The target, a TetR family transcriptional regulator from Nocardia: MTGTETLSTELTAAERRAALRRLVVIFGLMNKMIELSAAGAPRQLAEHAAAARDLVGELVTDIARLP

The starting antibody Fv: VH: QVQLQQSGTELMRPGASVKISCKAFGYTFTKYPINWMKQRPGQGLDWIGYIYPKVGFATNNRKFKGKATLTVDRSSSTAYMELSSLTSEDSAVYYCAREANYDFIFEYWGQGTLVTVSA VL: DIVLTQSPTYLAVSLGQRATISCRASESVYFDGEDHLHWYQQKPGQPPKLLIYRASNLQSGIPARFSGSGSRTDFTLTINPVETDDVATYYCQQSNPISSTFGSGTKLEIK

Predicted starting complex, target first:
Amino acid sequence: MTGTETLSTELTAAERRAALRRLVVIFGLMNKMIELSAAGAPRQLAEHAAAARDLVGELVTDIARLP
Amino acid sequence: QVQLQQSGTELMRPGASVKISCKAFGYTFTKYPINWMKQRPGQGLDWIGYIYPKVGFATNNRKFKGKATLTVDRSSSTAYMELSSLTSEDSAVYYCAREANYDFIFEYWGQGTLVTVSA
Amino acid sequence: DIVLTQSPTYLAVSLGQRATISCRASESVYFDGEDHLHWYQQKPGQPPKLLIYRASNLQSGIPARFSGSGSRTDFTLTINPVETDDVATYYCQQSNPISSTFGSGTKLEIK
Repeated sequence: MTGTETLSTELTAAERRAALRRLVVIFGLMNKMIELSAAGAPRQLAEHAAAARDLVGELVTDIARLP
Repeated sequence: QVQLQQSGTELMRPGASVKISCKAFGYTFTKYPINWMKQRPGQGLDWIGYIYPKVGFATNNRKFKGKATLTVDRSSSTAYMELSSLTSEDSAVYYCAREANYDFIFEYWGQGTLVTVSA
Repeated sequence: DIVLTQSPTYLAVSLGQRATISCRASESVYFDGEDHLHWYQQKPGQPPKLLIYRASNLQSGIPARFSGSGSRTDFTLTINPVETDDVATYYCQQSNPISSTFGSGTKLEIK
């Protein structure tokens, strides 16, 4: 994308707000993963890691406007 | 279209626990957070917390930590709230609500579940 | 936490007149070009119904006689003209990315 393309390719304020909310959830999942690692709970750790990865993937897709 | 259907009235005794449900229809359940609100008779609304069904991540208002536990069953598109160690202060109508788009704007509400705690 | 104080607590208005309901936030609710203050109507035995989102945006299906204004800490819901269907309690609500709070409520009655 060049700097000369229309504003229609930029995130709206509503889209930025929704993205920020998902980043808050991802951060919460990561903090929980740290706790689960310290507690020696590998199955729960793996579940949280997969959830965080999936949510990051959706966020990237939405921000980059990928199909 | 989008609809949230809550479980029915609960008559409870002090010290018990109750689990109320919120079944979602008309949208992809895992896409949006479900929030819970408390309303005592004749009073305003208290935000309890939310759960994001895709990942099962939940967080509560500090006021309800240890009181309310939020869970989901993705296979049945149902959110749950469990209230523990019930007292008369827990007597209220409880609502679930779906956010419009990750923004705490509550566009869709369940019909409410009355919980009454009496000795 | 952000406290939302509504005034008046009770409001009696004649049919066809203007009703004005205030919501004051203990801290600014402005972020990234938007005021994150929303308005709900609640009738007895019913859940709240969204009227206005982000201070001034009218929700789909809500009559144009409802409007919202204000910014930062001071917000107003206006109903003009008031109709019998508007007898209800009105709540403001603020949100940030991690939490939300509701106002104390304003009960509207017809004189």

The site is helical, with an arginine cluster (R16, R17, R21, R22) beside a hydrophobic stretch (L20, V24, V25, L29) and nearby A51 and L55. Initially, VL loops engage R16, R17 and L20, CDR-H3 surrounds R21, and CDR-H2 covers V25 and L29. Antibody residues are marked VH or VL and target residues are unmarked, all numbered sequentially along each chain. All structures and effects on binding come from computation rather than experiment.

The VL E34D + VL N96D variant, modelled with the target, is seemingly a weaker binder than the start. The original residues only graze A13 and R17, respectively. The variant cannot be placed reliably, so its contacts offer no explanation.

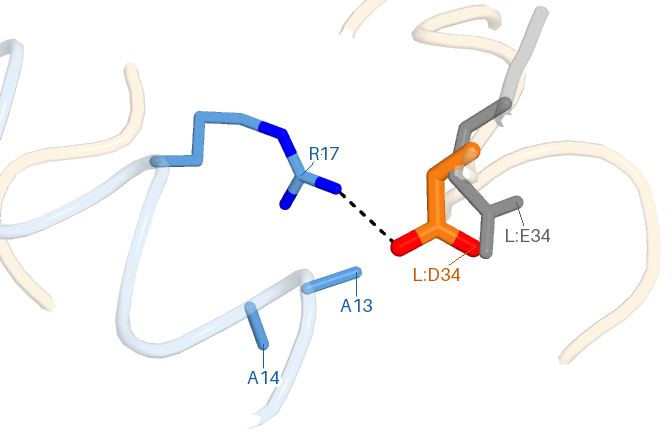
VL E34D near A13, A14 and R17, with the old side chain gray, the new one orange and target residues blue. These views use one predicted model apiece and draw its polar contacts as dashes; the text goes by what most predictions agree on, which may be fewer bonds.

Should VH V55M + VL S95W be made, recognition is predicted to deteriorate sharply. VH V55 rests against L29 and A51, and VL S95 forms a backbone hydrogen bond with R17. Larger side chains may crowd these sites, though no dependable pose emerges.

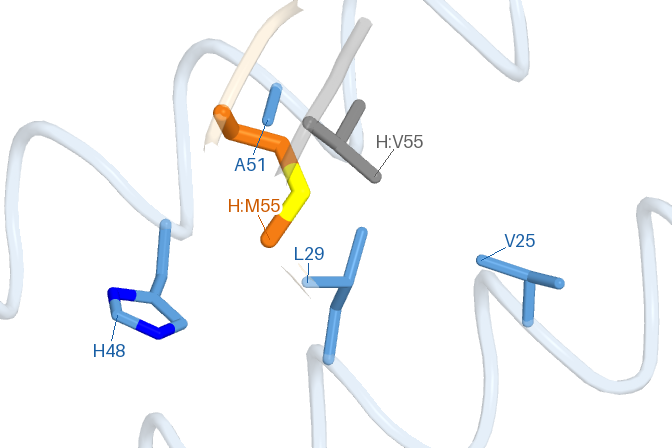
VH V55M with V25, L29, H48 and A51.

The predicted effect of VH F104I + VL S95G on binding is neutral, and the start remains the working design. Isoleucine preserves the packing against R21. Glycine loses the hydrogen bond to R17, perhaps offset by a new salt bridge from VH D103 to that arginine.

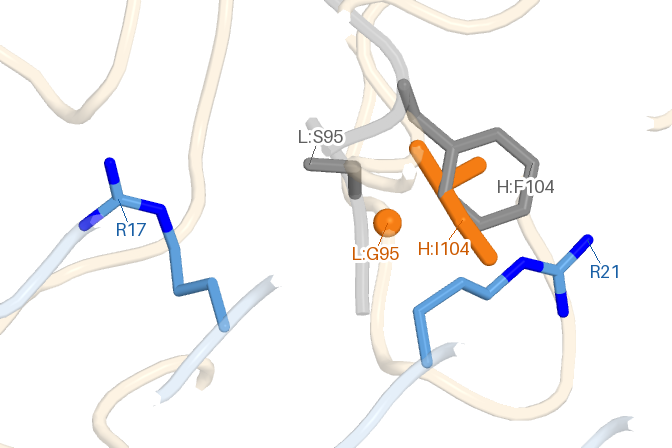
VH F104I + VL S95G beside R17 and R21.

VH K54P + VL P97Q leaves predicted affinity about as it is and is not retained. The lysine's salt bridge to E58 disappears, and glutamine only brushes R17 where proline lay against R17 and L20. Added CDR-H2 packing against V25, L29 and E47 may compensate.

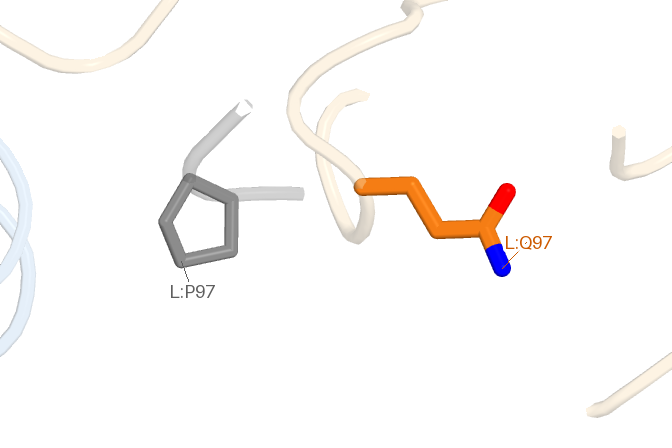
VL P97Q, with the old binder laid onto the new pose.

The design carrying VH Y102G + VL F31N is predicted to fall far short of the working design. It gives up the aromatic rings covering A18, R21 and R22 from CDR-H3 and L20 from CDR-L1. Lost packing is a plausible cause, although the new binding geometry is uncertain.

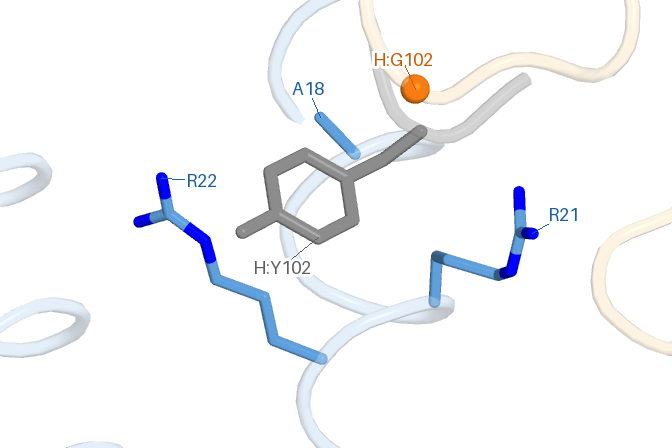
VH Y102G with A18, R21 and R22.

Modelled in complex, the VL F31P + VL P97S variant appears to bind more weakly. Both original residues meet L20, and VL P97 also meets R17. No reliable pose is found, but the replacements probably offer L20 less nonpolar surface.

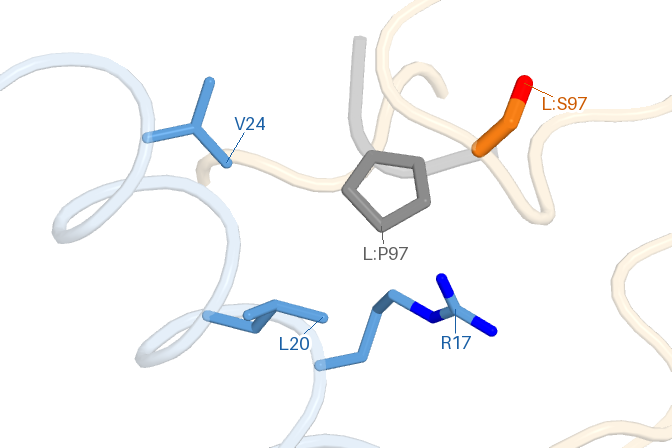
VL P97S near R17, L20 and V24.

With VH F104G + VL N96G, recognition is expected to deteriorate. The glycines remove a ring lying against R21 and a side chain skimming R17. They may also loosen both CDR3 loops, but the modelled complex is too uncertain to tell.

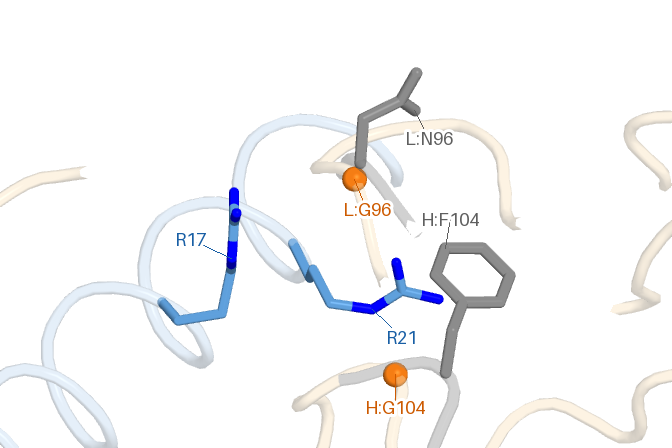
VH F104G + VL N96G beside R17 and R21.

The computed effect of VH F104E + VL P97L on binding is favorable, and this becomes the working design. In CDR-H3, glutamate keeps the packing against R21 and adds a salt bridge to R17. In CDR-L3, leucine reaches R21 as well as R17 and L20, while VH Y50 gains V25. Both charge pairing and broader packing may contribute.

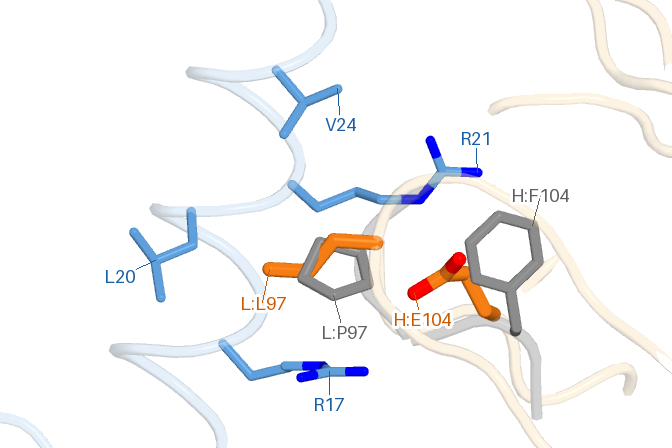
VH F104E + VL P97L with R17, L20, R21 and V24.

VH Y50W + VH E99A weakens predicted affinity. Alanine cannot keep the salt bridge to R21, and tryptophan meets V24 and V25 where tyrosine met R21 and V25. The pose shifts and VH E104 loses its bridge to R17, suggesting a poorer hold on the arginine cluster.

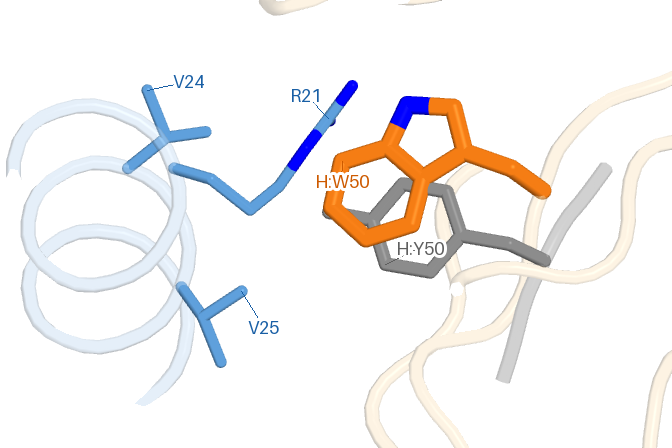
VH Y50W near R21, V24 and V25.

The design carrying VH Y52L + VH Y102W outperforms the working design in predicted binding and replaces it. Leucine trades V25 and L55 for L29, while the larger tryptophan ring takes over V25 and L55 and retains A18, R21 and R22. VL L97 gains a backbone hydrogen bond to R21. The changes seem complementary, though neither is tested alone.

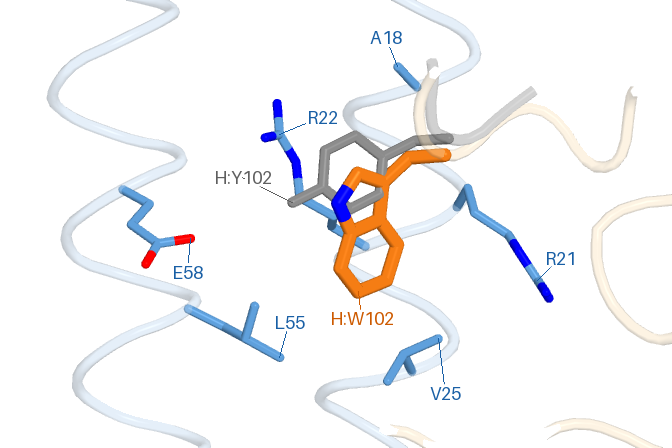
VH Y102W among A18, R21, R22, V25, L55 and E58.

The VH W102Y + VL L97P variant is, in the model, a much weaker binder. The restored tyrosine reaches the same residues as tryptophan, and proline exchanges packing against R21 for V24 while keeping the backbone hydrogen bond. These modest differences do not explain so large a decline.

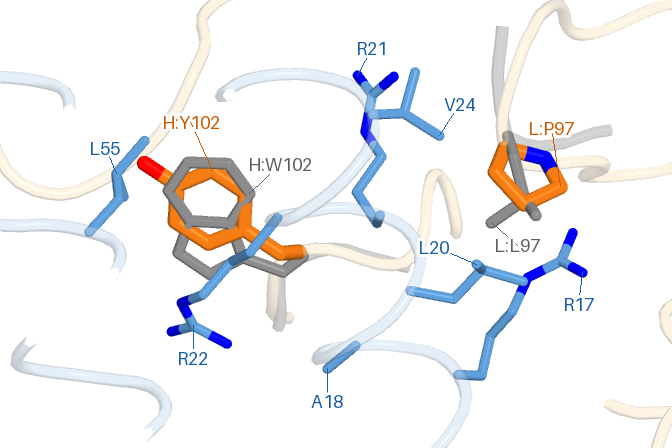
VH W102Y + VL L97P with R17, L20, R21, V24 and L55.

Should VH V55T + VL F31E be made, recognition is predicted to worsen. Threonine keeps A51 but loses E47 and H48, and glutamate exchanges packing against L20 for a salt bridge to R17. VL D32 also moves its bridge from R16 to R17. The new charge pairing apparently does not repay the loss of nonpolar side chains.

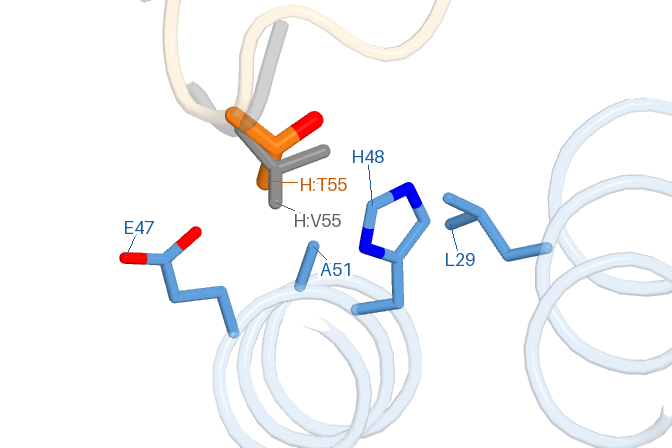
VH V55T near L29, E47, H48 and A51.

The predicted effect of VH P33L on binding is favorable, and the change is carried forward. This CDR-H1 proline has no persistent target contact, whereas leucine lightly touches R21 and V25. The gain belongs to this change alone and may reflect better filling of space or a freer backbone.

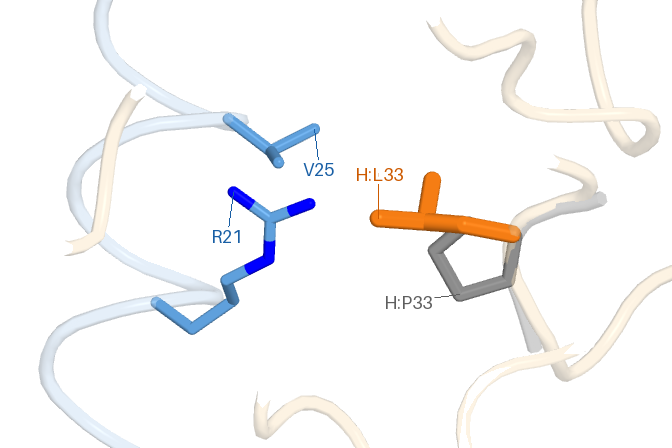
VH P33L beside R21 and V25.

VL D32Y + VL L97W greatly weakens predicted affinity. Tyrosine lies against L20 instead of pairing with R16, and tryptophan loses the R17 packing and the backbone hydrogen bond to R21. VH Y50 and VL F31 lose their packing too, and VL R54 approaches the like-charged R17. The bulky rings may displace their neighbors.

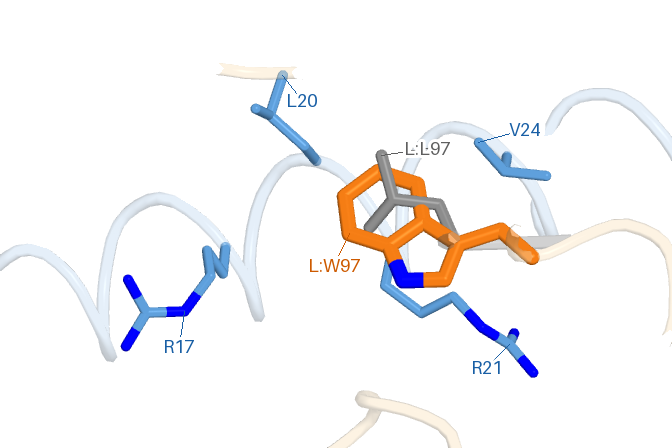
VL L97W with R17, L20, R21 and V24.

The design carrying VH K54S + VL H36Q roughly matches the working design in predicted binding and is not adopted. Serine gives up the lysine's salt bridge, now with D54, and only grazes A51. Glutamine keeps the contact with R17, and a regained bridge from VH E104 to R17 may balance the loss.

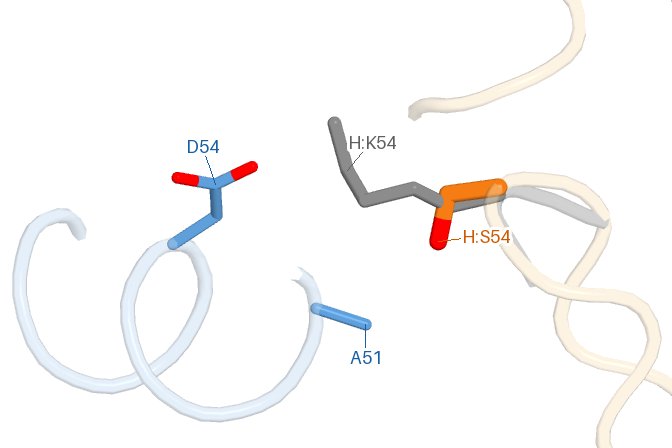
VH K54S near A51 and D54.

Modelled with the target, the VH N101D + VH E104K variant is seemingly a weaker binder. Aspartate, like asparagine, only skims A18 and R22. Lysine replaces the glutamate's current salt bridge to R21 with a positive charge beside that arginine, so repulsion is a likely contributor.

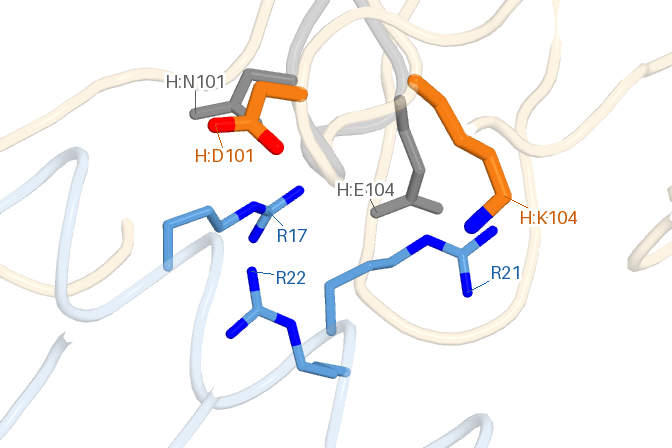
VH N101D + VH E104K with R17, R21 and R22.

If VL H36Q is made alone, recognition is expected to continue essentially unaltered, and the working design stands. Glutamine lies against R17 as histidine does, suggesting that either polar side chain fits. VH E104 again picks up R17, without evident benefit.

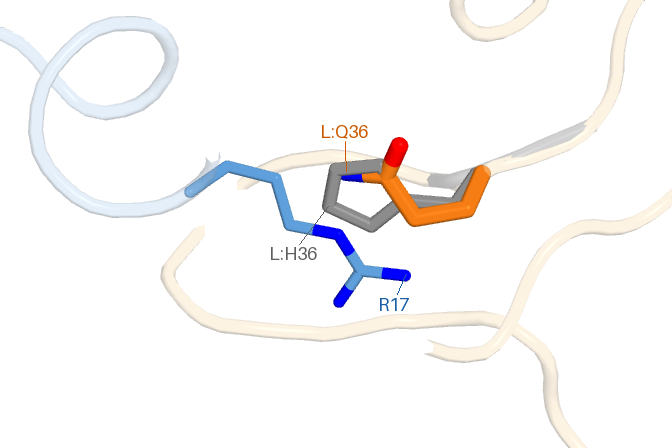
VL H36Q beside R17.

The computed effect of VL S100T on binding is neutral, and it is not kept. Neither residue at this CDR-L3 position makes lasting contact with the target, and VH Y50 parts from R21 at no apparent cost.

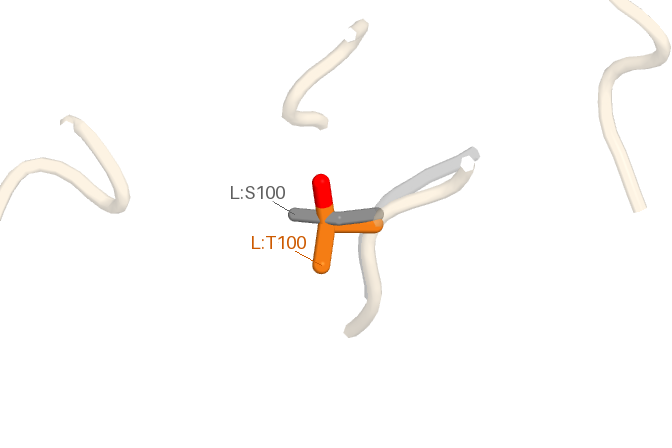
Close-up of VL S100T.

The best design carries VH P33L + VH Y52L + VH Y102W + VH F104E + VL P97L. Its interface is confidently modelled, and it is predicted to bind far better than the start.

Its sequence: VH: QVQLQQSGTELMRPGASVKISCKAFGYTFTKYLINWMKQRPGQGLDWIGYILPKVGFATNNRKFKGKATLTVDRSSSTAYMELSSLTSEDSAVYYCAREANWDEIFEYWGQGTLVTVSA VL: DIVLTQSPTYLAVSLGQRATISCRASESVYFDGEDHLHWYQQKPGQPPKLLIYRASNLQSGIPARFSGSGSRTDFTLTINPVETDDVATYYCQQSNLISSTFGSGTKLEIK

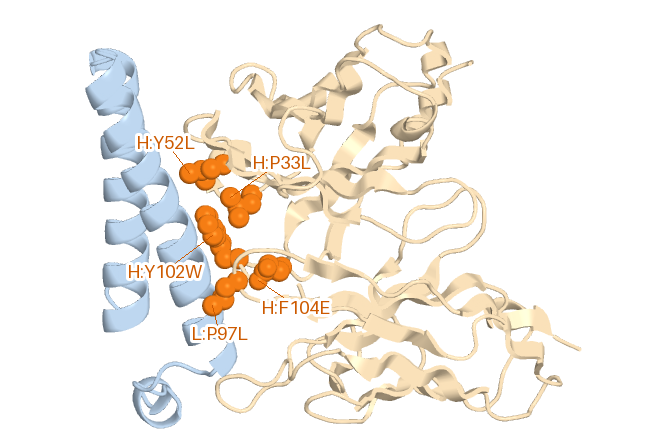
The final complex, with the target pale blue, the binder pale orange and side chains that differ from the start as orange spheres.

The predictions favor a binder that meets the arginine cluster with both negative charge and nonpolar packing. Acidic VH E99 and VH E104 pair with R21, and VL D32 with R16. A large aromatic at VH 102 spans A18, R21, R22, V25 and L55, while leucine at VL 97 covers R17, L20 and R21. Hydrophobic side chains complete the surface: VH L33 and VH Y50 near V25, VH L52 and VH F57 at L29, VH V55 at A51, and VL F31 at L20. Of the retained changes, only VH P33L is supported in isolation.

VH 54, VL 36 and VL 100 tolerate the replacements tried. On the evidence of paired changes, the predictions discourage positive charge at VH 104, glycine at VH 102 or VH 104, tryptophan at VL 95 or VL 97, and removal of the VL F31 ring or the acids at VH 99 and VL 32.